Engineer: The target is a bacterial NIF system FeS cluster assembly NifU N-terminal domain-containing protein.

Target sequence: MKVAEYVKQGLKNFVEAEEEGLKGSCTEGCHRVTVFVKKENGKVVDCKFNATKRCKKLLAITDYMCELVKKKGTEPTKEEILSLFPEEKERDKMENRADIALKALKEALS

Starting minibinder sequence: NLIEDIINVQEDIIAATTELAETLLLKGFEPESGEYEFSEEAIKGLEQEIRDDYKTLRELITELIIELNQ

Here is the predicted structure of the unmutated complex.
Amino acid sequence: MKVAEYVKQGLKNFVEAEEEGLKGSCTEGCHRVTVFVKKENGKVVDCKFNATKRCKKLLAITDYMCELVKKKGTEPTKEEILSLFPEEKERDKMENRADIALKALKEALS
Amino acid sequence: NLIEDIINVQEDIIAATTELAETLLLKGFEPESGEYEFSEEAIKGLEQEIRDDYKTLRELITELIIELNQ
Repeated sequence: MKVAEYVKQGLKNFVEAEEEGLKGSCTEGCHRVTVFVKKENGKVVDCKFNATKRCKKLLAITDYMCELVKKKGTEPTKEEILSLFPEEKERDKMENRADIALKALKEALS
Repeated sequence: NLIEDIINVQEDIIAATTELAETLLLKGFEPESGEYEFSEEAIKGLEQEIRDDYKTLRELITELIIELNQ
């Protein structure tokens, strides 16, 4: 699917304010992500985020990353995240946004 | 579709240009103001995003012209 379609359907994990739990963030240039994670029994059970609102790629990638983390209980791969968006042509940007999101998640889980 | 892609890129350009303009104005008038203050890296990042988006827009318009001539 396209990232614009994902965002149009509504983000599931976006929050405006700080959340309780483990926190990680990544800022690169004009893009930023903050992730808030809750664990139970060593597995992730909740994942919320705030991110640069103007970037649809970053929003869609980070929201889907949070969906995968909740499903798996652990960090997804970049390839797993990007597999939902095969129709996006700007692959270098998609990879960059996924790297930013994953860095924020890794910090939260560290 | 191609028209939807063009609209989405135009929205991205407007959002990035607005953010850059607001940041530069706040830096000039209120250099110590809160959440809109950011580094030269962020300003350069916004400028690059805008340049990239205009390039994408030109490519999409070129594709549209080709499609309409078929």

Analyst: All the structures and binding effects discussed here are computed predictions, not measurements.

Engineer: The first round changes binder Phe38 to Trp, in a loop. How does it fare?

Analyst: It ranks about the same as the starting design. Neither aromatic side chain keeps a steady hold on the target, so the larger ring seems to have nothing to add. The parent sequence, meaning the best design so far, keeps Phe38.

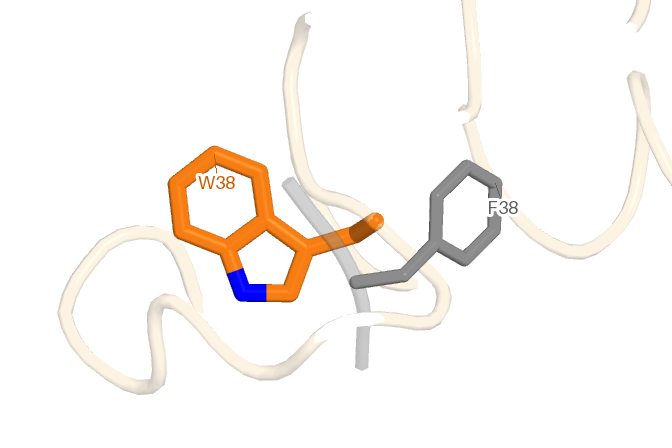
Binder Phe38 to Trp, with the old side chain gray and the new one orange; target residues, blue in close-ups, are too distant to appear here. Throughout, dashed lines are the polar contacts of just the one model drawn; only those that persist from model to model count as bonds in the text.

Engineer: What about Leu46 to Ala, in the binder's second helix?

Analyst: That is a large predicted loss. Leucine rests against target Cys30 and Arg54, and with alanine the binder cannot be placed with confidence. A methyl group probably covers too little of that surface, so Leu46 stays.

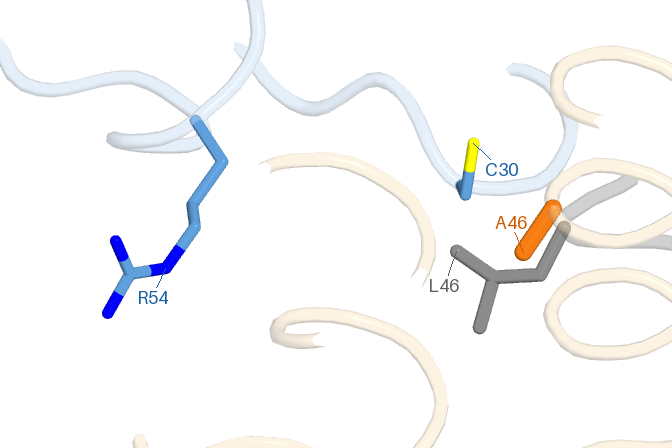
Binder Leu46 to Ala, beside target Cys30 and Arg54.

Engineer: And Ala42 to Ser, in the same helix?

Analyst: It ranks better, and Ser42 enters the parent sequence. Like alanine, serine only grazes target Gly29 and Cys30. The difference appears at binder Tyr36, which now lies against target Thr27 and hydrogen-bonds to the backbone of target Gly29. The benefit may therefore be indirect, through the way the binder's loop settles.

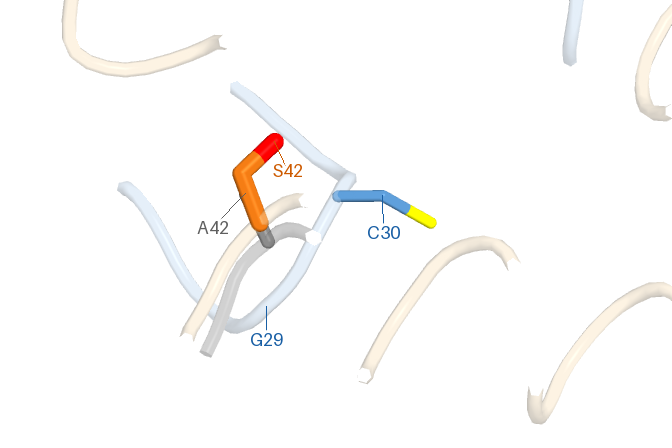
Binder Ala42 to Ser, near target Gly29 and Cys30.

Engineer: How does Glu11 to Lys do, in the first helix?

Analyst: It ranks far lower. The glutamate forms a salt bridge with target Lys56, whereas the lysine variant has no reliable bound arrangement. Reversing the charge likely turns attraction into repulsion.

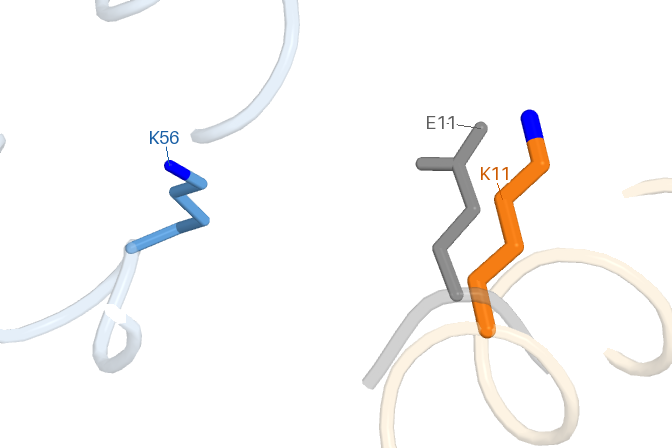
Binder Glu11 to Lys, with target Lys56.

Engineer: Next door, what does Asp12 to Thr do?

Analyst: It is predicted to be very harmful. Binder Asp12 also pairs with target Lys56, and with threonine the placement of the binder becomes uncertain. A neutral hydroxyl apparently cannot stand in for the charged carboxylate.

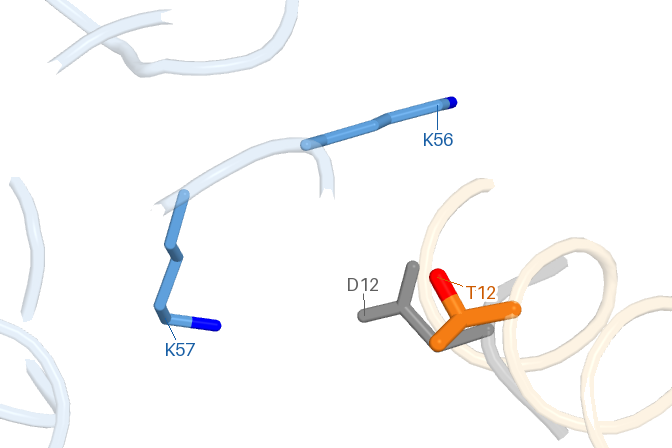
Binder Asp12 to Thr, with target Lys56 and Lys57.

Engineer: What comes of Glu49 to His, in the second helix?

Analyst: A large predicted loss. In the parent sequence, Glu49 leans on target His31 and forms salt bridges with target Lys93 and Arg97. Histidine yields no trustworthy complex, plausibly because it offers no negative charge to those basic side chains.

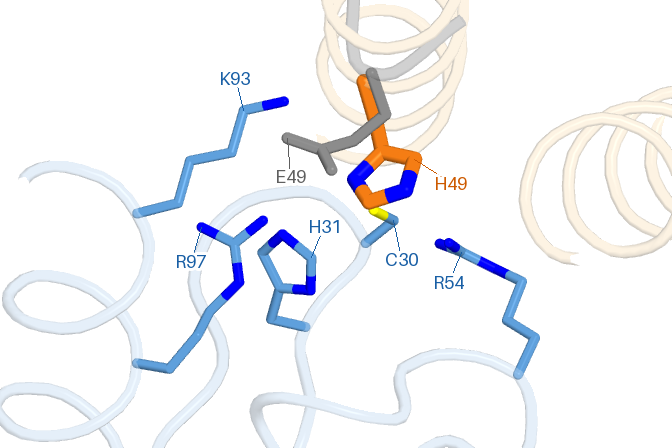
Binder Glu49 to His, among target Cys30, His31, Arg54, Lys93 and Arg97.

Engineer: In the binder's loop, how does Tyr36 to His compare?

Analyst: It ranks worse. Tyrosine covers target Thr27 and Gly29 and hydrogen-bonds to the Gly29 backbone, while histidine keeps only the Thr27 contact. The smaller ring may lack the reach to do both jobs. Binder Glu49 also loses its salt bridge to target Lys93.

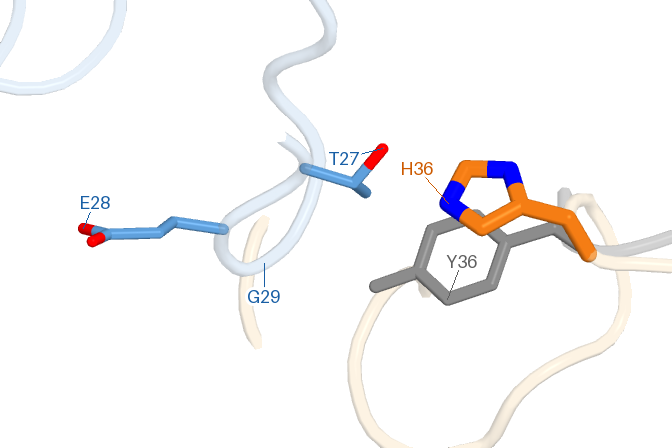
Binder Tyr36 to His, beside target Thr27, Glu28 and Gly29.

Engineer: And the neighboring loop substitution, Glu37 to Arg?

Analyst: That ranks far worse. Glutamate only brushes target Arg32, and arginine makes no lasting target contact. The hydrogen bonds from binder Tyr36 to target Gly29 and from binder Thr56 to target Glu90 disappear too. A positive charge near target Arg32 may push the loop away, although the faint original contact alone does not explain so large an effect.

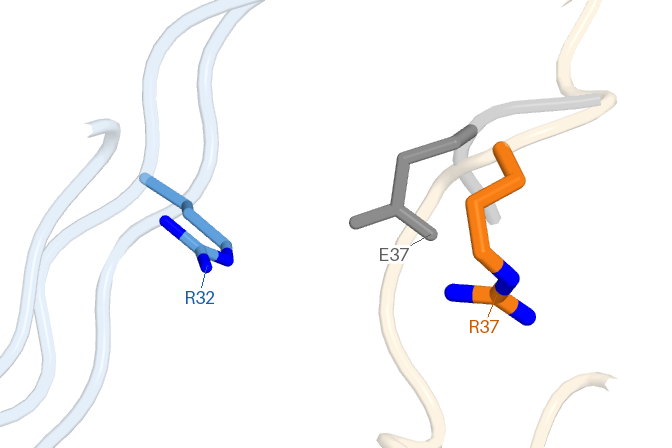
Binder Glu37 to Arg, with target Arg32.

Engineer: Back in the first helix, what happens with Asp12 to Ile?

Analyst: The design ranks far lower. It gives up the aspartate that pairs with target Lys56, and no dependable binding position emerges. Polar threonine and nonpolar isoleucine fare alike, which points to the missing charge, though both also branch near the backbone in a way that helices tend to disfavor.

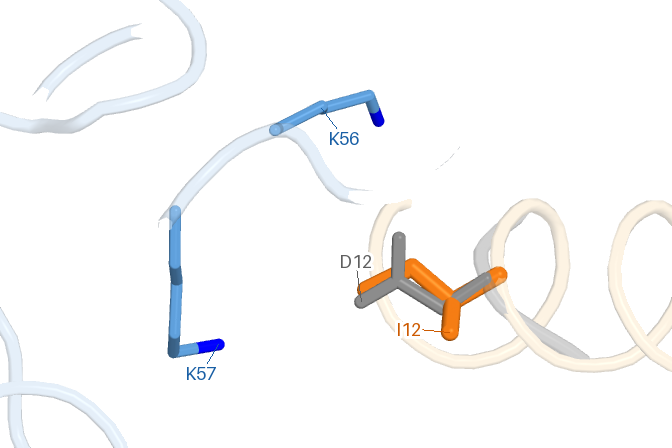
Binder Asp12 to Ile, with the variant laid onto the earlier design's pose near target Lys56 and Lys57.

Engineer: How about Leu46 to Asp, in the second helix?

Analyst: It is predicted to be very harmful. Without leucine against target Cys30 and Arg54, the binder again has no convincing placement, even though an acid could in principle pair with the arginine. Together with the alanine result, this suggests that the spot needs nonpolar bulk.

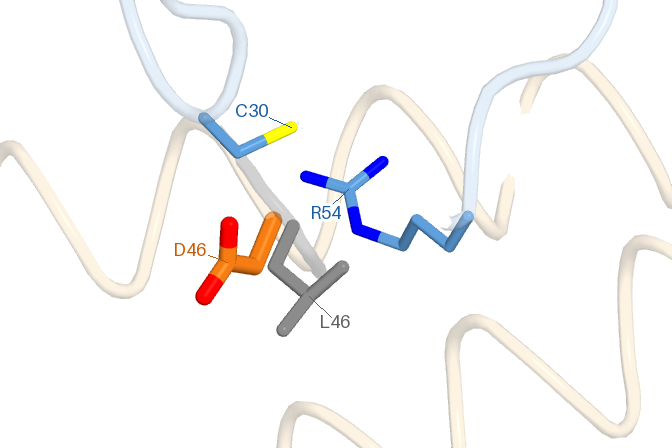
Binder Leu46 to Asp, with the variant superimposed on the earlier design's pose beside target Cys30 and Arg54.

Engineer: What does Tyr36 to Leu do in the loop?

Analyst: It brings a predicted loss. Leucine keeps none of tyrosine's contacts with target Thr27 and Gly29, and the salt bridge from binder Glu49 to target Lys93 drops out again. With histidine also falling short, the likely requirement is a long aromatic side chain that can donate a hydrogen bond.

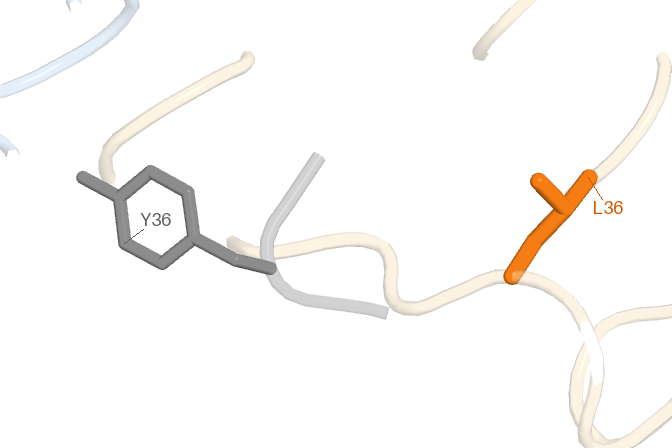
Binder Tyr36 to Leu, with the old binder laid onto the new pose and no target residue near enough to draw.

Engineer: And Ala16 to Leu, in the first helix?

Analyst: It ranks lower. Alanine hardly reaches target Arg54, while leucine presses against it. However, binder Asp12 loses its salt bridge to target Lys56, and binder Tyr36 loses its packing with target Thr27 and its hydrogen bond to target Gly29. The added bulk may shift the binder, costing more than the new contact provides.

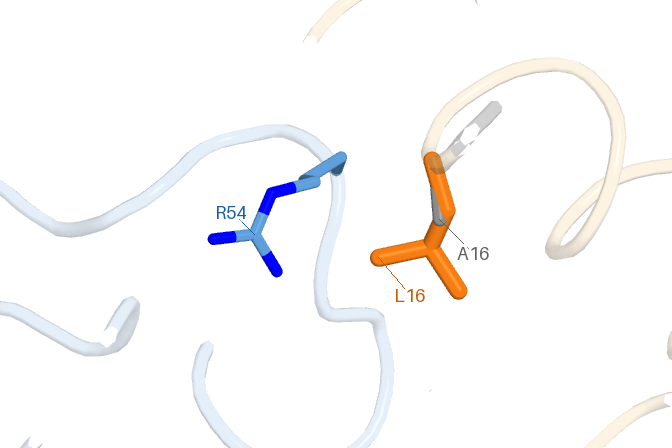
Binder Ala16 to Leu, next to target Arg54.

Engineer: How does Glu41 to Gln fare, in the second helix?

Analyst: The predicted loss is large. Glutamate sits against target Gly29, which glutamine merely skims. Binder Glu49 gains a hydrogen bond to target His31, but binder Tyr36 lets go of target Thr27 and no longer hydrogen-bonds to Gly29. Since the two side chains are similar in size, the charge may help position this region.

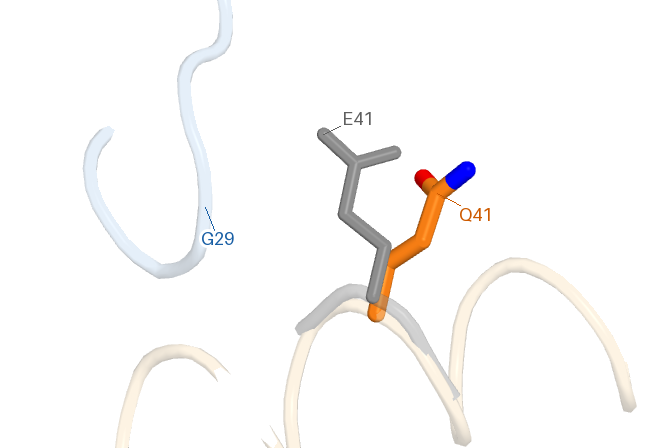
Binder Glu41 to Gln, near target Gly29.

Engineer: One helical turn along, what about Gly45 to Ser?

Analyst: That is a predicted gain, so Ser45 joins Ser42 in the parent sequence. Glycine scarcely meets target Cys30, whereas serine fits against target Gly29 and Cys30 and hydrogen-bonds to the Cys30 backbone. A small polar side chain seems to suit the exposed backbone of this target loop, outweighing the loss of the hydrogen bond between binder Thr56 and target Glu90.

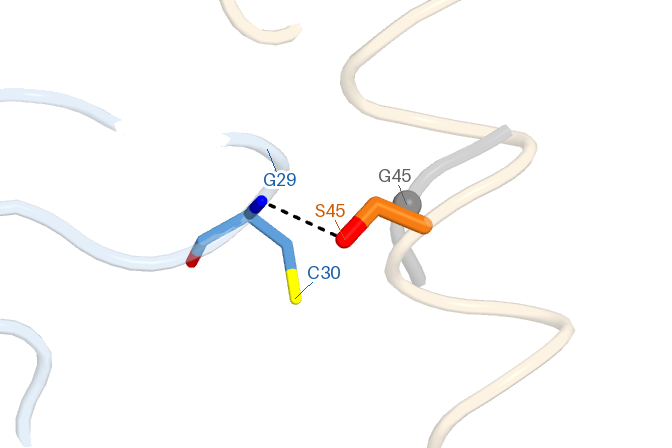
Binder Gly45 to Ser, beside target Gly29 and Cys30.

Engineer: At that same position, how does Ser45 to Phe do?

Analyst: It ranks far worse. Serine's close fit with target Gly29 and Cys30 gives way to a complex that cannot be modelled confidently. The ring has no hydroxyl to offer, but neither does glycine, which is tolerated, so crowding is the likelier cause.

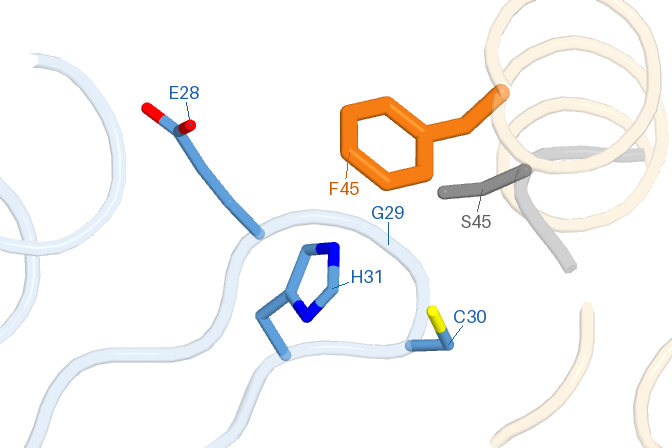
Binder Ser45 to Phe, with target Glu28, Gly29, Cys30 and His31.

Engineer: What is the effect of Glu19 to Tyr, in the first helix?

Analyst: It is predicted to be strongly harmful. Both side chains lie along target Arg54, but only glutamate forms a salt bridge with it. Binder Tyr36 also loses its hold on target Thr27 and Gly29, suggesting that the charge pair helps orient the binder as a whole.

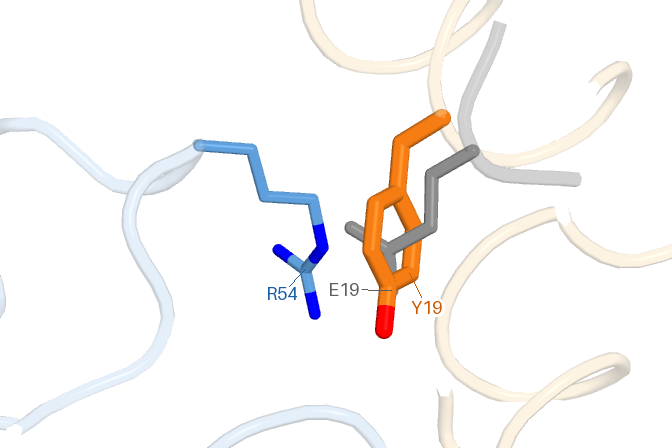
Binder Glu19 to Tyr, with target Arg54.

Engineer: And Thr56 to Tyr, in the second helix?

Analyst: This round ranks higher, and Tyr56 is carried forward. In the parent sequence, threonine is only marginally in touch with target Glu90, while tyrosine rests against it. The longer aromatic side chain probably spans a gap that threonine leaves open.

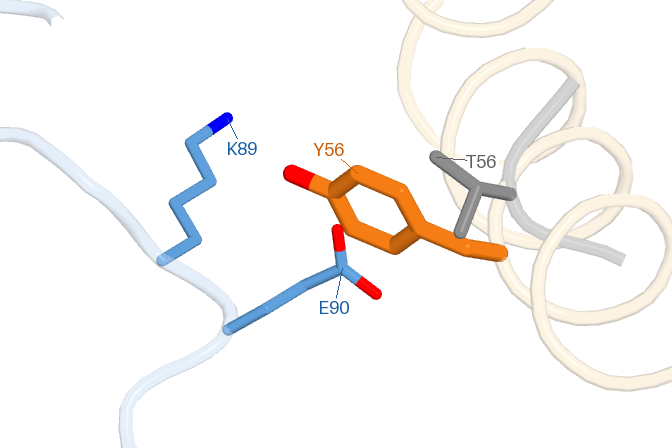
Binder Thr56 to Tyr, near target Lys89 and Glu90.

Engineer: What about Asp52 to Glu, in the same helix?

Analyst: The ranking is essentially unchanged. Either acid lies against target Lys93 and forms a salt bridge with it, so the flexible lysine seems to accommodate both lengths. Binder Asp53 gains a salt bridge to that lysine without evident benefit, and Asp52 stays.

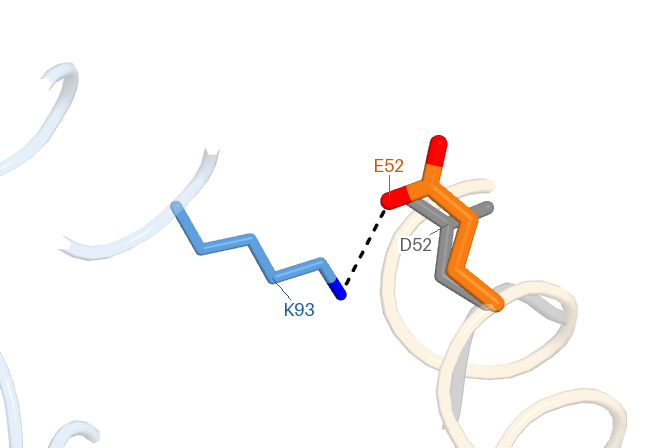
Binder Asp52 to Glu, with target Lys93.

Engineer: Which design is best overall?

Analyst: The one combining Ala42 to Ser, Gly45 to Ser and Thr56 to Tyr. It ranks far better than the starting design, and its interface is predicted with confidence.

Final sequence: NLIEDIINVQEDIIAATTELAETLLLKGFEPESGEYEFSEESIKSLEQEIRDDYKYLRELITELIIELNQ

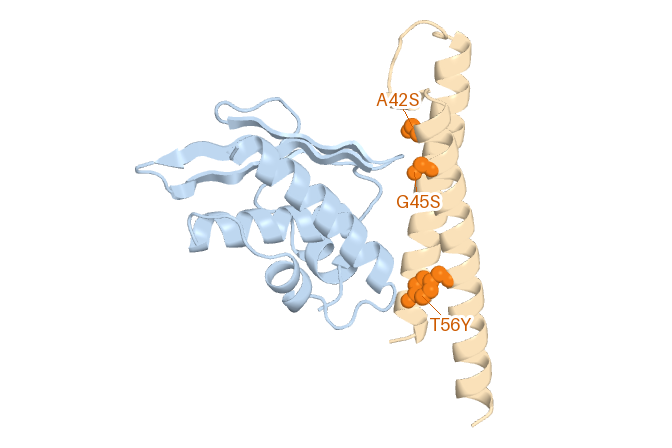
The whole final complex, with the target pale blue, the binder pale orange, and the changed binder side chains Ser42, Ser45 and Tyr56 as orange spheres.

Engineer: So what does this target want from a binder?

Analyst: The predictions favor acidic side chains facing its lysines and arginines. Binder Glu11 and Asp12 pair with target Lys56, binder Glu19 with target Arg54, and binder Glu49 with target Lys93 and Arg97. Binder position 52 accepts either Asp or Glu. Binder Asp5 also bridges to target Lys2 and Lys89, and binder Glu63 to that same Lys89, though no round tests them.

Around the target's stretch from Thr27 to Cys30, the predictions favor a close fit: the binder's nonpolar Leu46, its small hydrogen-bonding Ser45 and its aromatic Tyr36. Binder Ser42, Glu37 and Glu41 appear to support that arrangement. Farther along, binder Tyr56 is preferred over threonine for reaching target Glu90.

They argue against neutralizing or reversing the tested acids, shrinking or charging binder Leu46, replacing binder Tyr36 with His or Leu, and adding bulky side chains at binder positions 16 or 45. A new contact is not expected to help when it comes at the cost of the Tyr36 hydrogen bond or an important salt bridge.